The starting design is a 67-residue minibinder modelled against TnpB, an accessory protein of the IS66 family of insertion sequence elements from Pseudomonadota. All structures and outcomes here are computed, and none is measured experimentally.

Target sequence: MFGPPPGTRVYLACGATDMRKGFDGLAAQVQTVLSQDPYSGAVFCFRGRRGDLLKILVWDGQGLVLVAKRLEKGRFVWPQATGGVVSLTPAMLSMLLEGIDWRMPAWTARPEVVG

Starting design: DKDDEILAIEIIIDKDGNISIYFLTKKGKKLIYQGPPKNTIVEFGNYIAKIRVVDDILELHIYPKKQ

Structure prediction before any mutation:
């Protein structure tokens, strides 16, 4: 089981995200709300309003990877606009990102605009 | 002091175990902490950010300063 490479930027989007969003919707949110590049290789993490659903968006050098994890019991501990508590250990980040095939995307092409 | 809403928390852990934590706001991102994991308290606008380290567990606690 692998976590992201050292030095990878991991973003936790504060508050609730509309979990009906998919690849393009979340990538747009990264660009327009967070003013960040969804194709940078940074890992973007979002939690739904109910707290049981996590979505993670990351560009792996070949494509956007979207991972969804739903807790059967409990809620993800998550930063809110009014404050909150989040655990940031390497083990916790690896657990959140479990199931992602991590590779070092040094020279892969960025997505092109497709007409 | 005005647009202190935290939109995202950016976290970087390098290969030496040093951490960098930024708060991303509409005005840009602001460095909150950089260095080895250690207990510390940092003020950011109307928030207090408390970093706790217990047995290699790193926690970030964010509280409003006043209600």
């Amino acid at each position: 089981m692998f976590g992201p490479p050292p030095g990878t930027r991991v973003y936790l989007a504060c508050g609730a995200t509309d979990m009906r969003k998919g690849f393009d919707g979340l990538a747009a949110q990264v660009q327009t709300v967070l003013s960040q590049d969804p194709y940078s290789g940074a890992v973007f993490c979002f939690r739904g309003r109910r707290g049981d659903l996590l979505k993670i968006l990351v560009w792996d050098g070949q494509g956007l990877v979207l991972v969804a994890k739903r807790l059967e019991k409990g809620r993800f501990v998550w930063p809110q606009a009014t404050g909150g508590v989040v655990s940031l250990t390497p083990a916790m980040l690896s657990m959140l990102l479990e199931g992602i095939d991590w590779r070092m995307p040094a020279w892969t092409a960025r997505p092109e605009v497709v007409g | 002091d005005k647009d202190d809403e935290i939109l995202a928390i950016e976290i970087i852990i390098d290969k030496d175990g040093n951490i960098s934590i930024y708060f991303l706001t509409k005005k840009g991102k602001k460095l909150i902490y950089q260095g080895p994991p250690k207990n510390t308290i940092v003020e950011f606008g109307n928030y207090i950010a408390k970093i706790r380290v217990v047995d290699d567990i790193l926690e970030l606690h964010i509280y409003p300063k006043k209600q």

Two binder strands pair with the target through backbone hydrogen bonds. In strand 1, Leu7, Ile9, Ile11 and Ile13 bond to target Cys14, Leu12, Val10 and Gly7, respectively. In strand 6, Leu58, Leu60 and Ile62 bond to target Leu88, Val86 and Gly84. Residues belong to the binder unless marked as the target's.

What do I12A, L60F and H61Y do to the starting design?

Prediction: Binding is reduced. Ala12 keeps its contact with target Gly7 but no longer reaches target Arg9. Phe60 stays against target Val86 but loses target Leu88, and Ile11 loses target Leu12. Tyr61 rests on target Val85 as histidine did. The lost packing is a plausible cause.

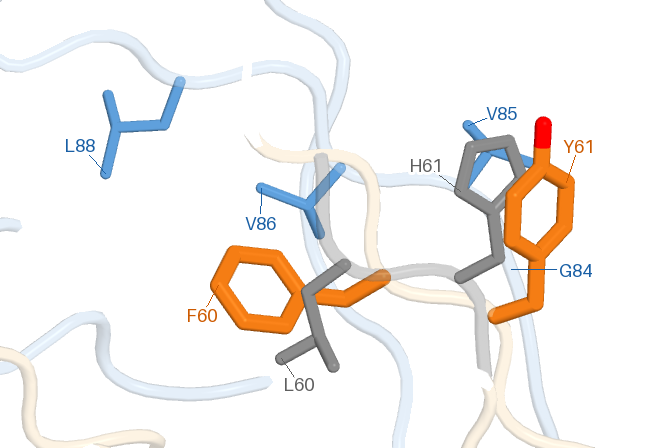
L60F and H61Y near target Val85, Val86 and Leu88, with old side chains gray, new ones orange and target residues blue. Here and below, any dashes link polar atoms that lie close in one sampled model; some don't hold up in repeat predictions, and the text doesn't count them.

How does a variant with L7Q and H61L fare?

Prediction: It is expected to be a far weaker binder. Leu7 had bonded to target Cys14 through its backbone, and His61 lay against target Val85. The variant cannot be placed reliably, so contacts cannot show which substitution matters.

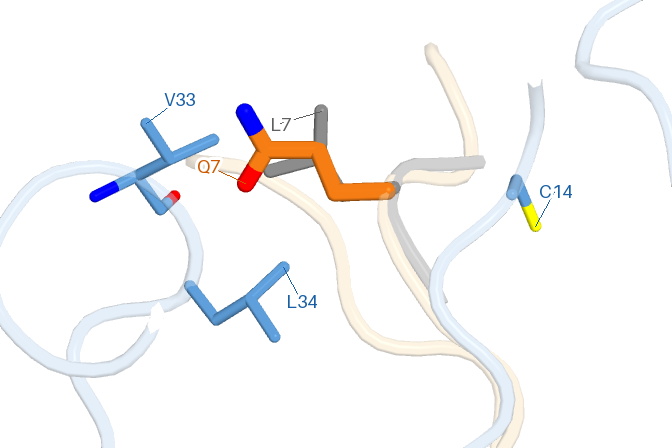
L7Q beside target Cys14, Val33 and Leu34.

What if strand 1 takes L7I, A8E and I13Q?

Prediction: The effect is strongly negative, and no dependable binding arrangement emerges. Ala8 had touched target Leu34, and Ile13 target Pro90. Charged or polar replacements may suit these nonpolar neighbours poorly, though L7I could also contribute.

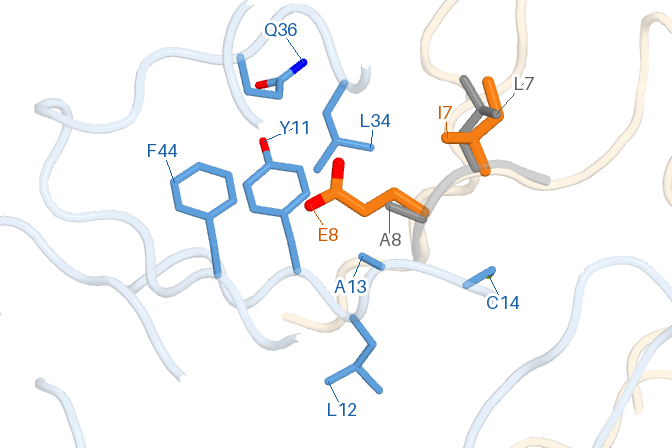
A8E and L7I, laid onto the earlier design's pose, near target Tyr11, Cys14 and Leu34.

Do E59H and Y63R in strand 6 make a difference?

Prediction: Binding is essentially unchanged. Glu59 only grazes target Val86, Ser87 and Leu88, and His59 just the last of these. Arg63 brushes target Gly84, where tyrosine had no lasting contact. Both positions appear peripheral, and the starting design remains the running best.

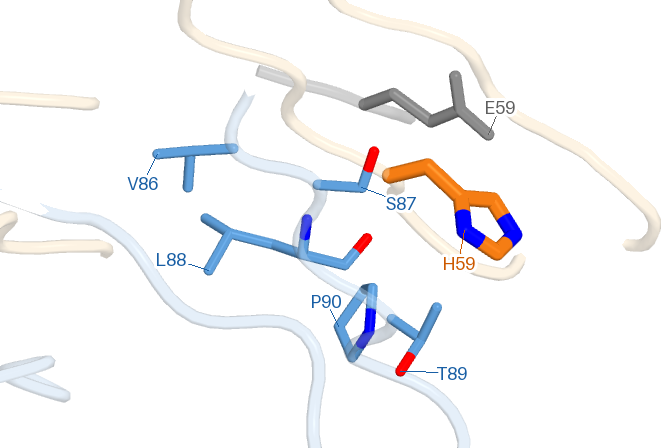
E59H near target Val86, Ser87 and Leu88.

What about I57H and P64K in the same strand?

Prediction: Binding is improved, and this variant becomes the running best. His57 lies against target Thr89 as isoleucine did, while Lys64 settles against target Thr82, which proline hardly reached. A longer, more flexible residue may fit better there, but neither substitution is tested alone.

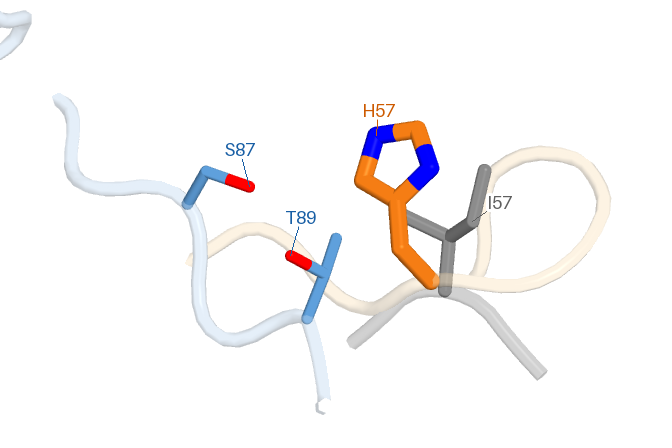
I57H beside target Ser87 and Thr89.

What follows from adding I6Q, E10T and D56V?

Prediction: This variant is expected to bind far more weakly, and its placement is uncertain. In the running best, loop residue Ile6 touches target Cys14, while Glu10 lies against target Arg9 and hydrogen-bonds to target Tyr11. Asp56 only skims target Pro90, so the first two substitutions are likelier causes.

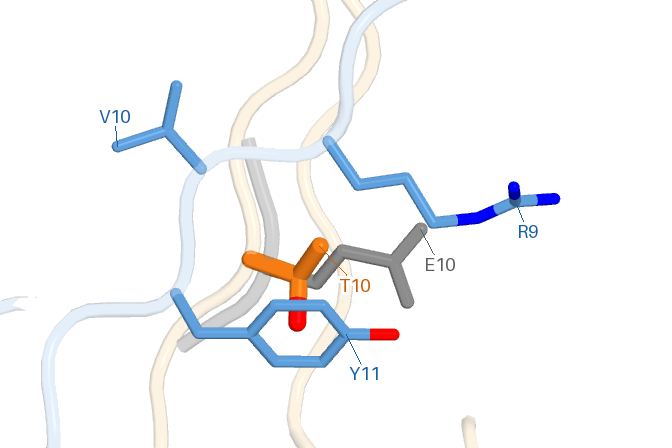
E10T beside target Arg9, Val10 and Tyr11.

How do D14M, Y47W and D56W compare with the running best?

Prediction: Binding stays about level, so none is kept. In strand 5, Trp47 trades tyrosine's hydrogen bond to the backbone of target Ala81 for packing against target Thr82 and Gly83, perhaps an even exchange. Positions 14 and 56 remain at the fringe of the interface.

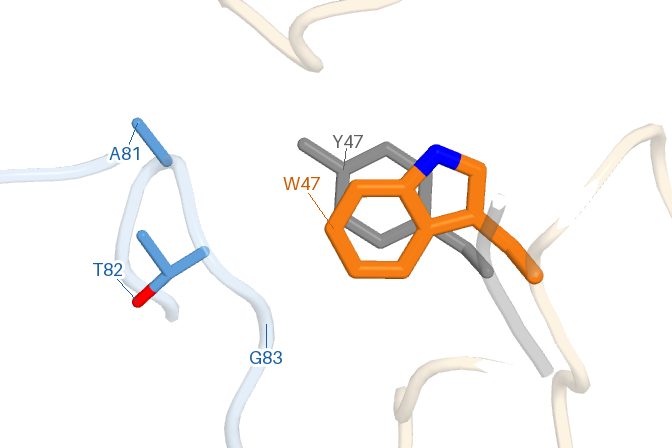
Y47W near target Ala81, Thr82 and Gly83.

What is the effect of I9V, L58K and L60A?

Prediction: The effect is negative. Lys58 and Ala60 lose the backbone bonds that the leucines made to target Leu88 and Val86. Val9 no longer reaches target Cys14, and Ala8 loses target Leu34. The leucines' nonpolar bulk may help hold strand 6 in place for pairing.

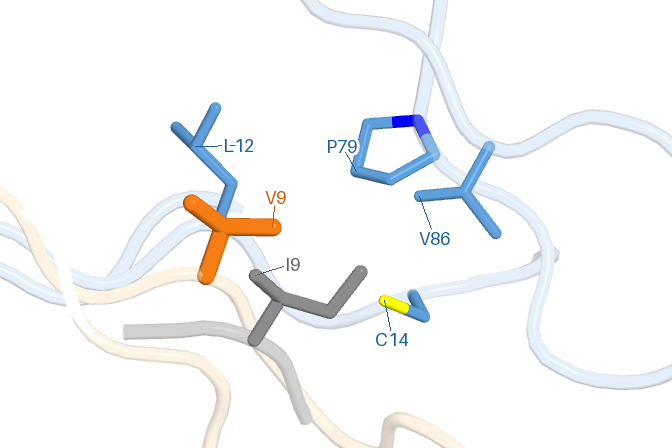
I9V among target Leu12, Cys14, Pro79 and Val86.

What happens with I12V, I13W and G45A?

Prediction: The variant is expected to be a stronger binder and becomes the running best. Val12 preserves the contacts with target Gly7 and Arg9. Trp13 keeps the backbone bond to target Gly7 and leans on target Leu88, whereas Ile13 in the previous running best met target Leu93. Loop residue Ala45 makes no lasting contact. The large ring may cover this nonpolar patch better, though its contribution is not isolated.

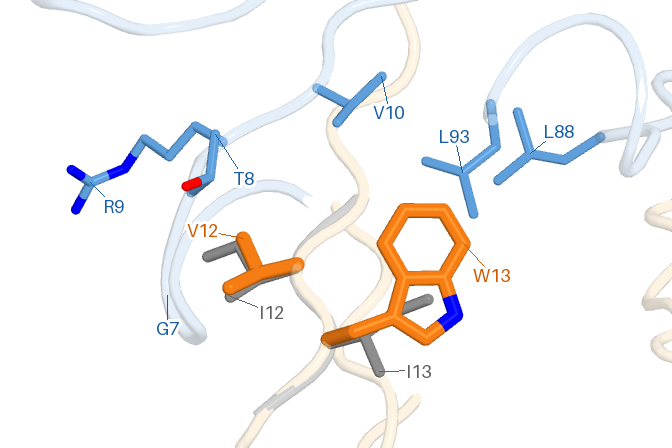
I13W and I12V near target Gly7, Arg9, Leu88 and Leu93.

Where do L24I, K30H and D55N leave the design?

Prediction: Binding is about the same, and the running best stands. Position 24 in strand 2 switches from target Leu34 to target Tyr11, and Leu60 loses its packing against target Val86. Positions 30 and 55 have no steady partner on the target before or after.

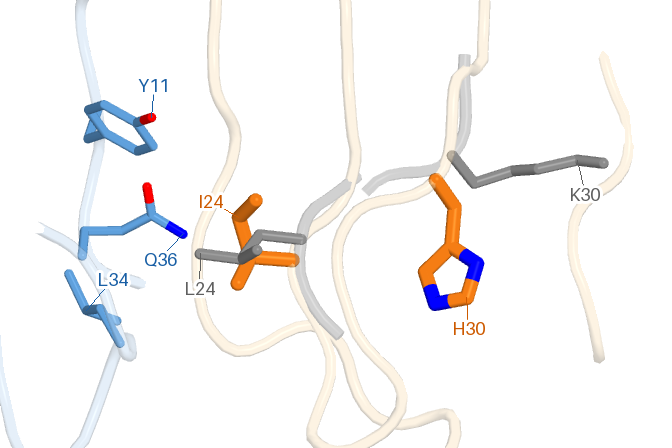
L24I and K30H, with target Tyr11, Leu34 and Gln36.

How does the design respond to W13K, H57E and K64P?

Prediction: It is predicted to bind more weakly. Lys13 retains the backbone bond but loses target Leu88, and Pro64 gives up target Thr82. Glu57 gains contact with target Thr89, apparently too little to compensate. This fits useful roles for Trp13 and Lys64 without separating them.

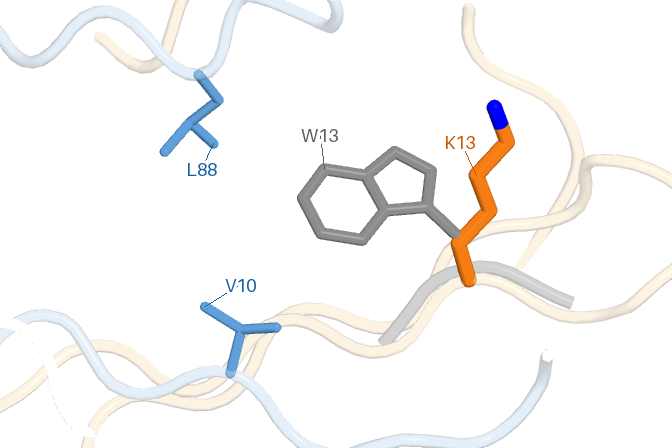
W13K near target Val10 and Leu88.

What comes of pairing V12E with L60I?

Prediction: Binding is greatly reduced. Glu12 still touches target Gly7 and Arg9. Ile60 keeps its backbone bond to target Val86 but loses the packing there, and Ile11 loses target Leu12, although His57 gains target Leu88. Isoleucine branches closer to the backbone than leucine and may fit less well, while glutamate favors strands less than valine does.

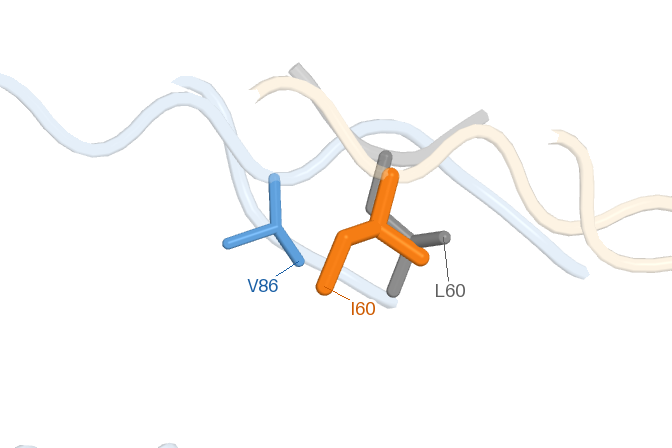
L60I beside target Val86.

Suppose the substitutions are I6W, A8L and E10M?

Prediction: A far weaker binder is expected. Trp6 moves from target Cys14 to target Val33 and Leu34, and Leu8 adds contacts with target Tyr11, Ala13 and Gln36. Met10 cannot make glutamate's hydrogen bond to target Tyr11, and Leu24 loses target Leu34. Crowding and the missing bond may outweigh the added contacts.

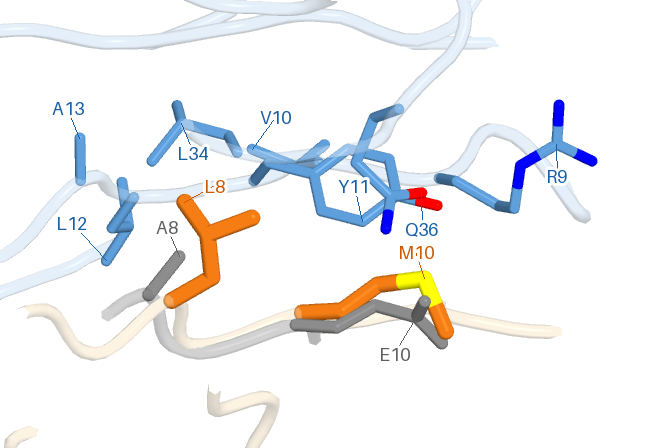
A8L and E10M near target Arg9, Tyr11, Ala13 and Leu34.

What do A8F, E59N and I62H do together?

Prediction: The effect is strongly negative, and the binder sits differently. Phe8 spreads across target Tyr11, Leu12, Ala13, Val33 and Leu34. His62 loses isoleucine's contact with target Gly83 and backbone bond to target Gly84, and Asn59 has no lasting contact. A ring in place of alanine may force the shift, but the change at position 62 could too.

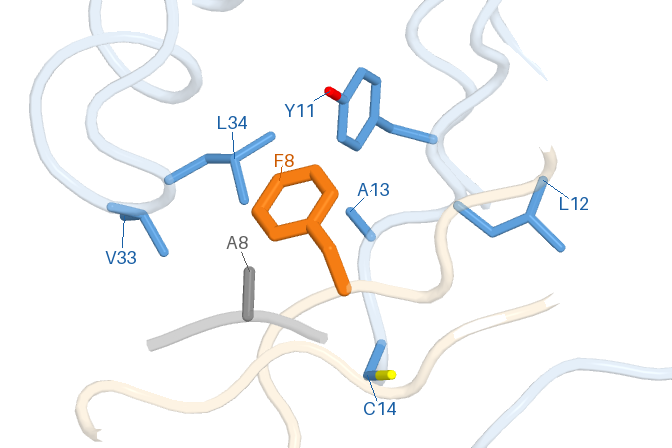
A8F among target Tyr11, Ala13, Val33 and Leu34.

How does strand 1 take L7W and I9V?

Prediction: The variant is predicted to bind much more weakly. Both backbone bonds survive, Val9 still meets target Pro79, and Trp7 gains target Val33, while Leu24 loses target Leu34. These modest changes do not explain so large a drop.

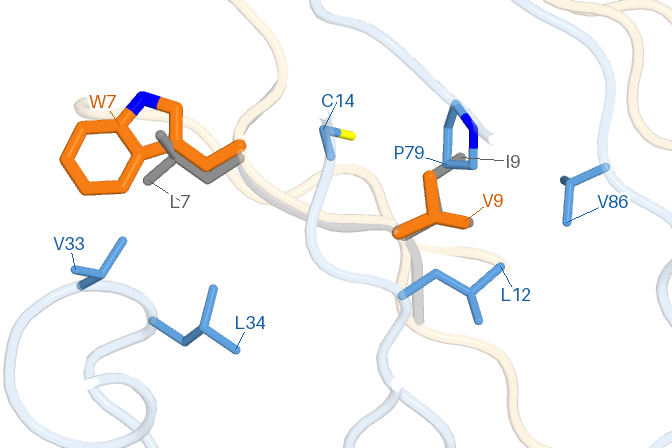
I9V and L7W near target Leu12, Cys14, Val33 and Pro79.

What results from I19V, L24I and P36K?

Prediction: Binding is improved, and the substitutions are kept. Ile24 again swaps target Leu34 for target Tyr11, while Val19 in strand 2 and Lys36 in a loop make no steady target contact. L24I also appeared in a variant with unchanged predicted binding, so the contacts leave this gain unexplained.

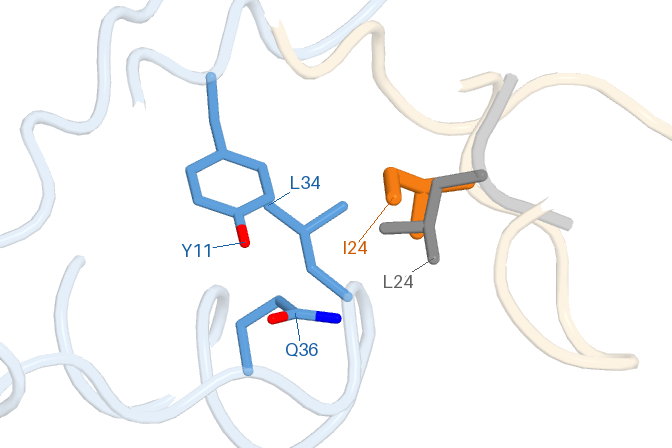
L24I near target Tyr11, Leu34 and Gln36.

This variant is the overall best, carrying I12V, I13W, I19V, L24I, P36K, G45A, I57H and P64K. It is predicted to bind far more tightly than the starting design, with a confidently modelled interface.

Final design: DKDDEILAIEIVWDKDGNVSIYFITKKGKKLIYQGKPKNTIVEFANYIAKIRVVDDHLELHIYKKKQ

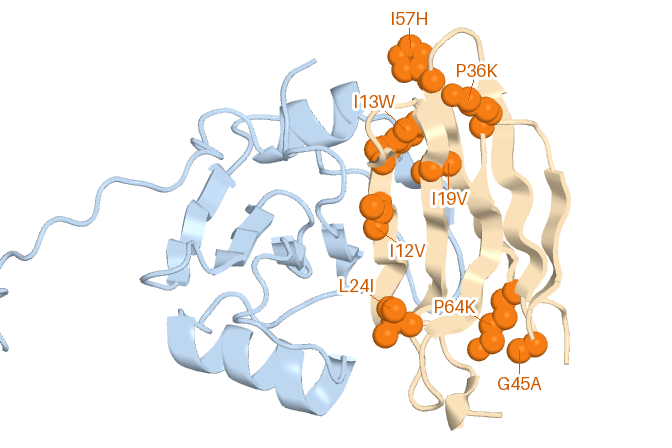
The final complex, with the target pale blue, the binder pale orange and side chains that differ from the start as orange spheres.

What does this target want from a binder?

The predictions favor two strands paired backbone to backbone with the target, one along target Gly7 to Cys14 and the other along target Gly84 to Leu88. Nonpolar side chains support the pairing: Ile9, Ile11, Leu58, Leu60 and Ile62, with Trp13 covering target Leu88, Thr89 and Pro90. The favored designs also keep Ile6 and Leu7 by target Cys14, a small Ala8 against target Leu34, valine or isoleucine at position 12, and Lys64 at target Thr82. Glu10 supplies a polar match, hydrogen-bonding to target Tyr11 and, in the final model, forming a salt bridge with target Arg9.

Because substitutions came in groups, the cautions are inferences. The predictions disfavor bulk or charge at position 8, shortening Ile9, replacing Leu7, Glu10 or Leu60, and putting polar or charged side chains at positions 12, 13, 58 or 62.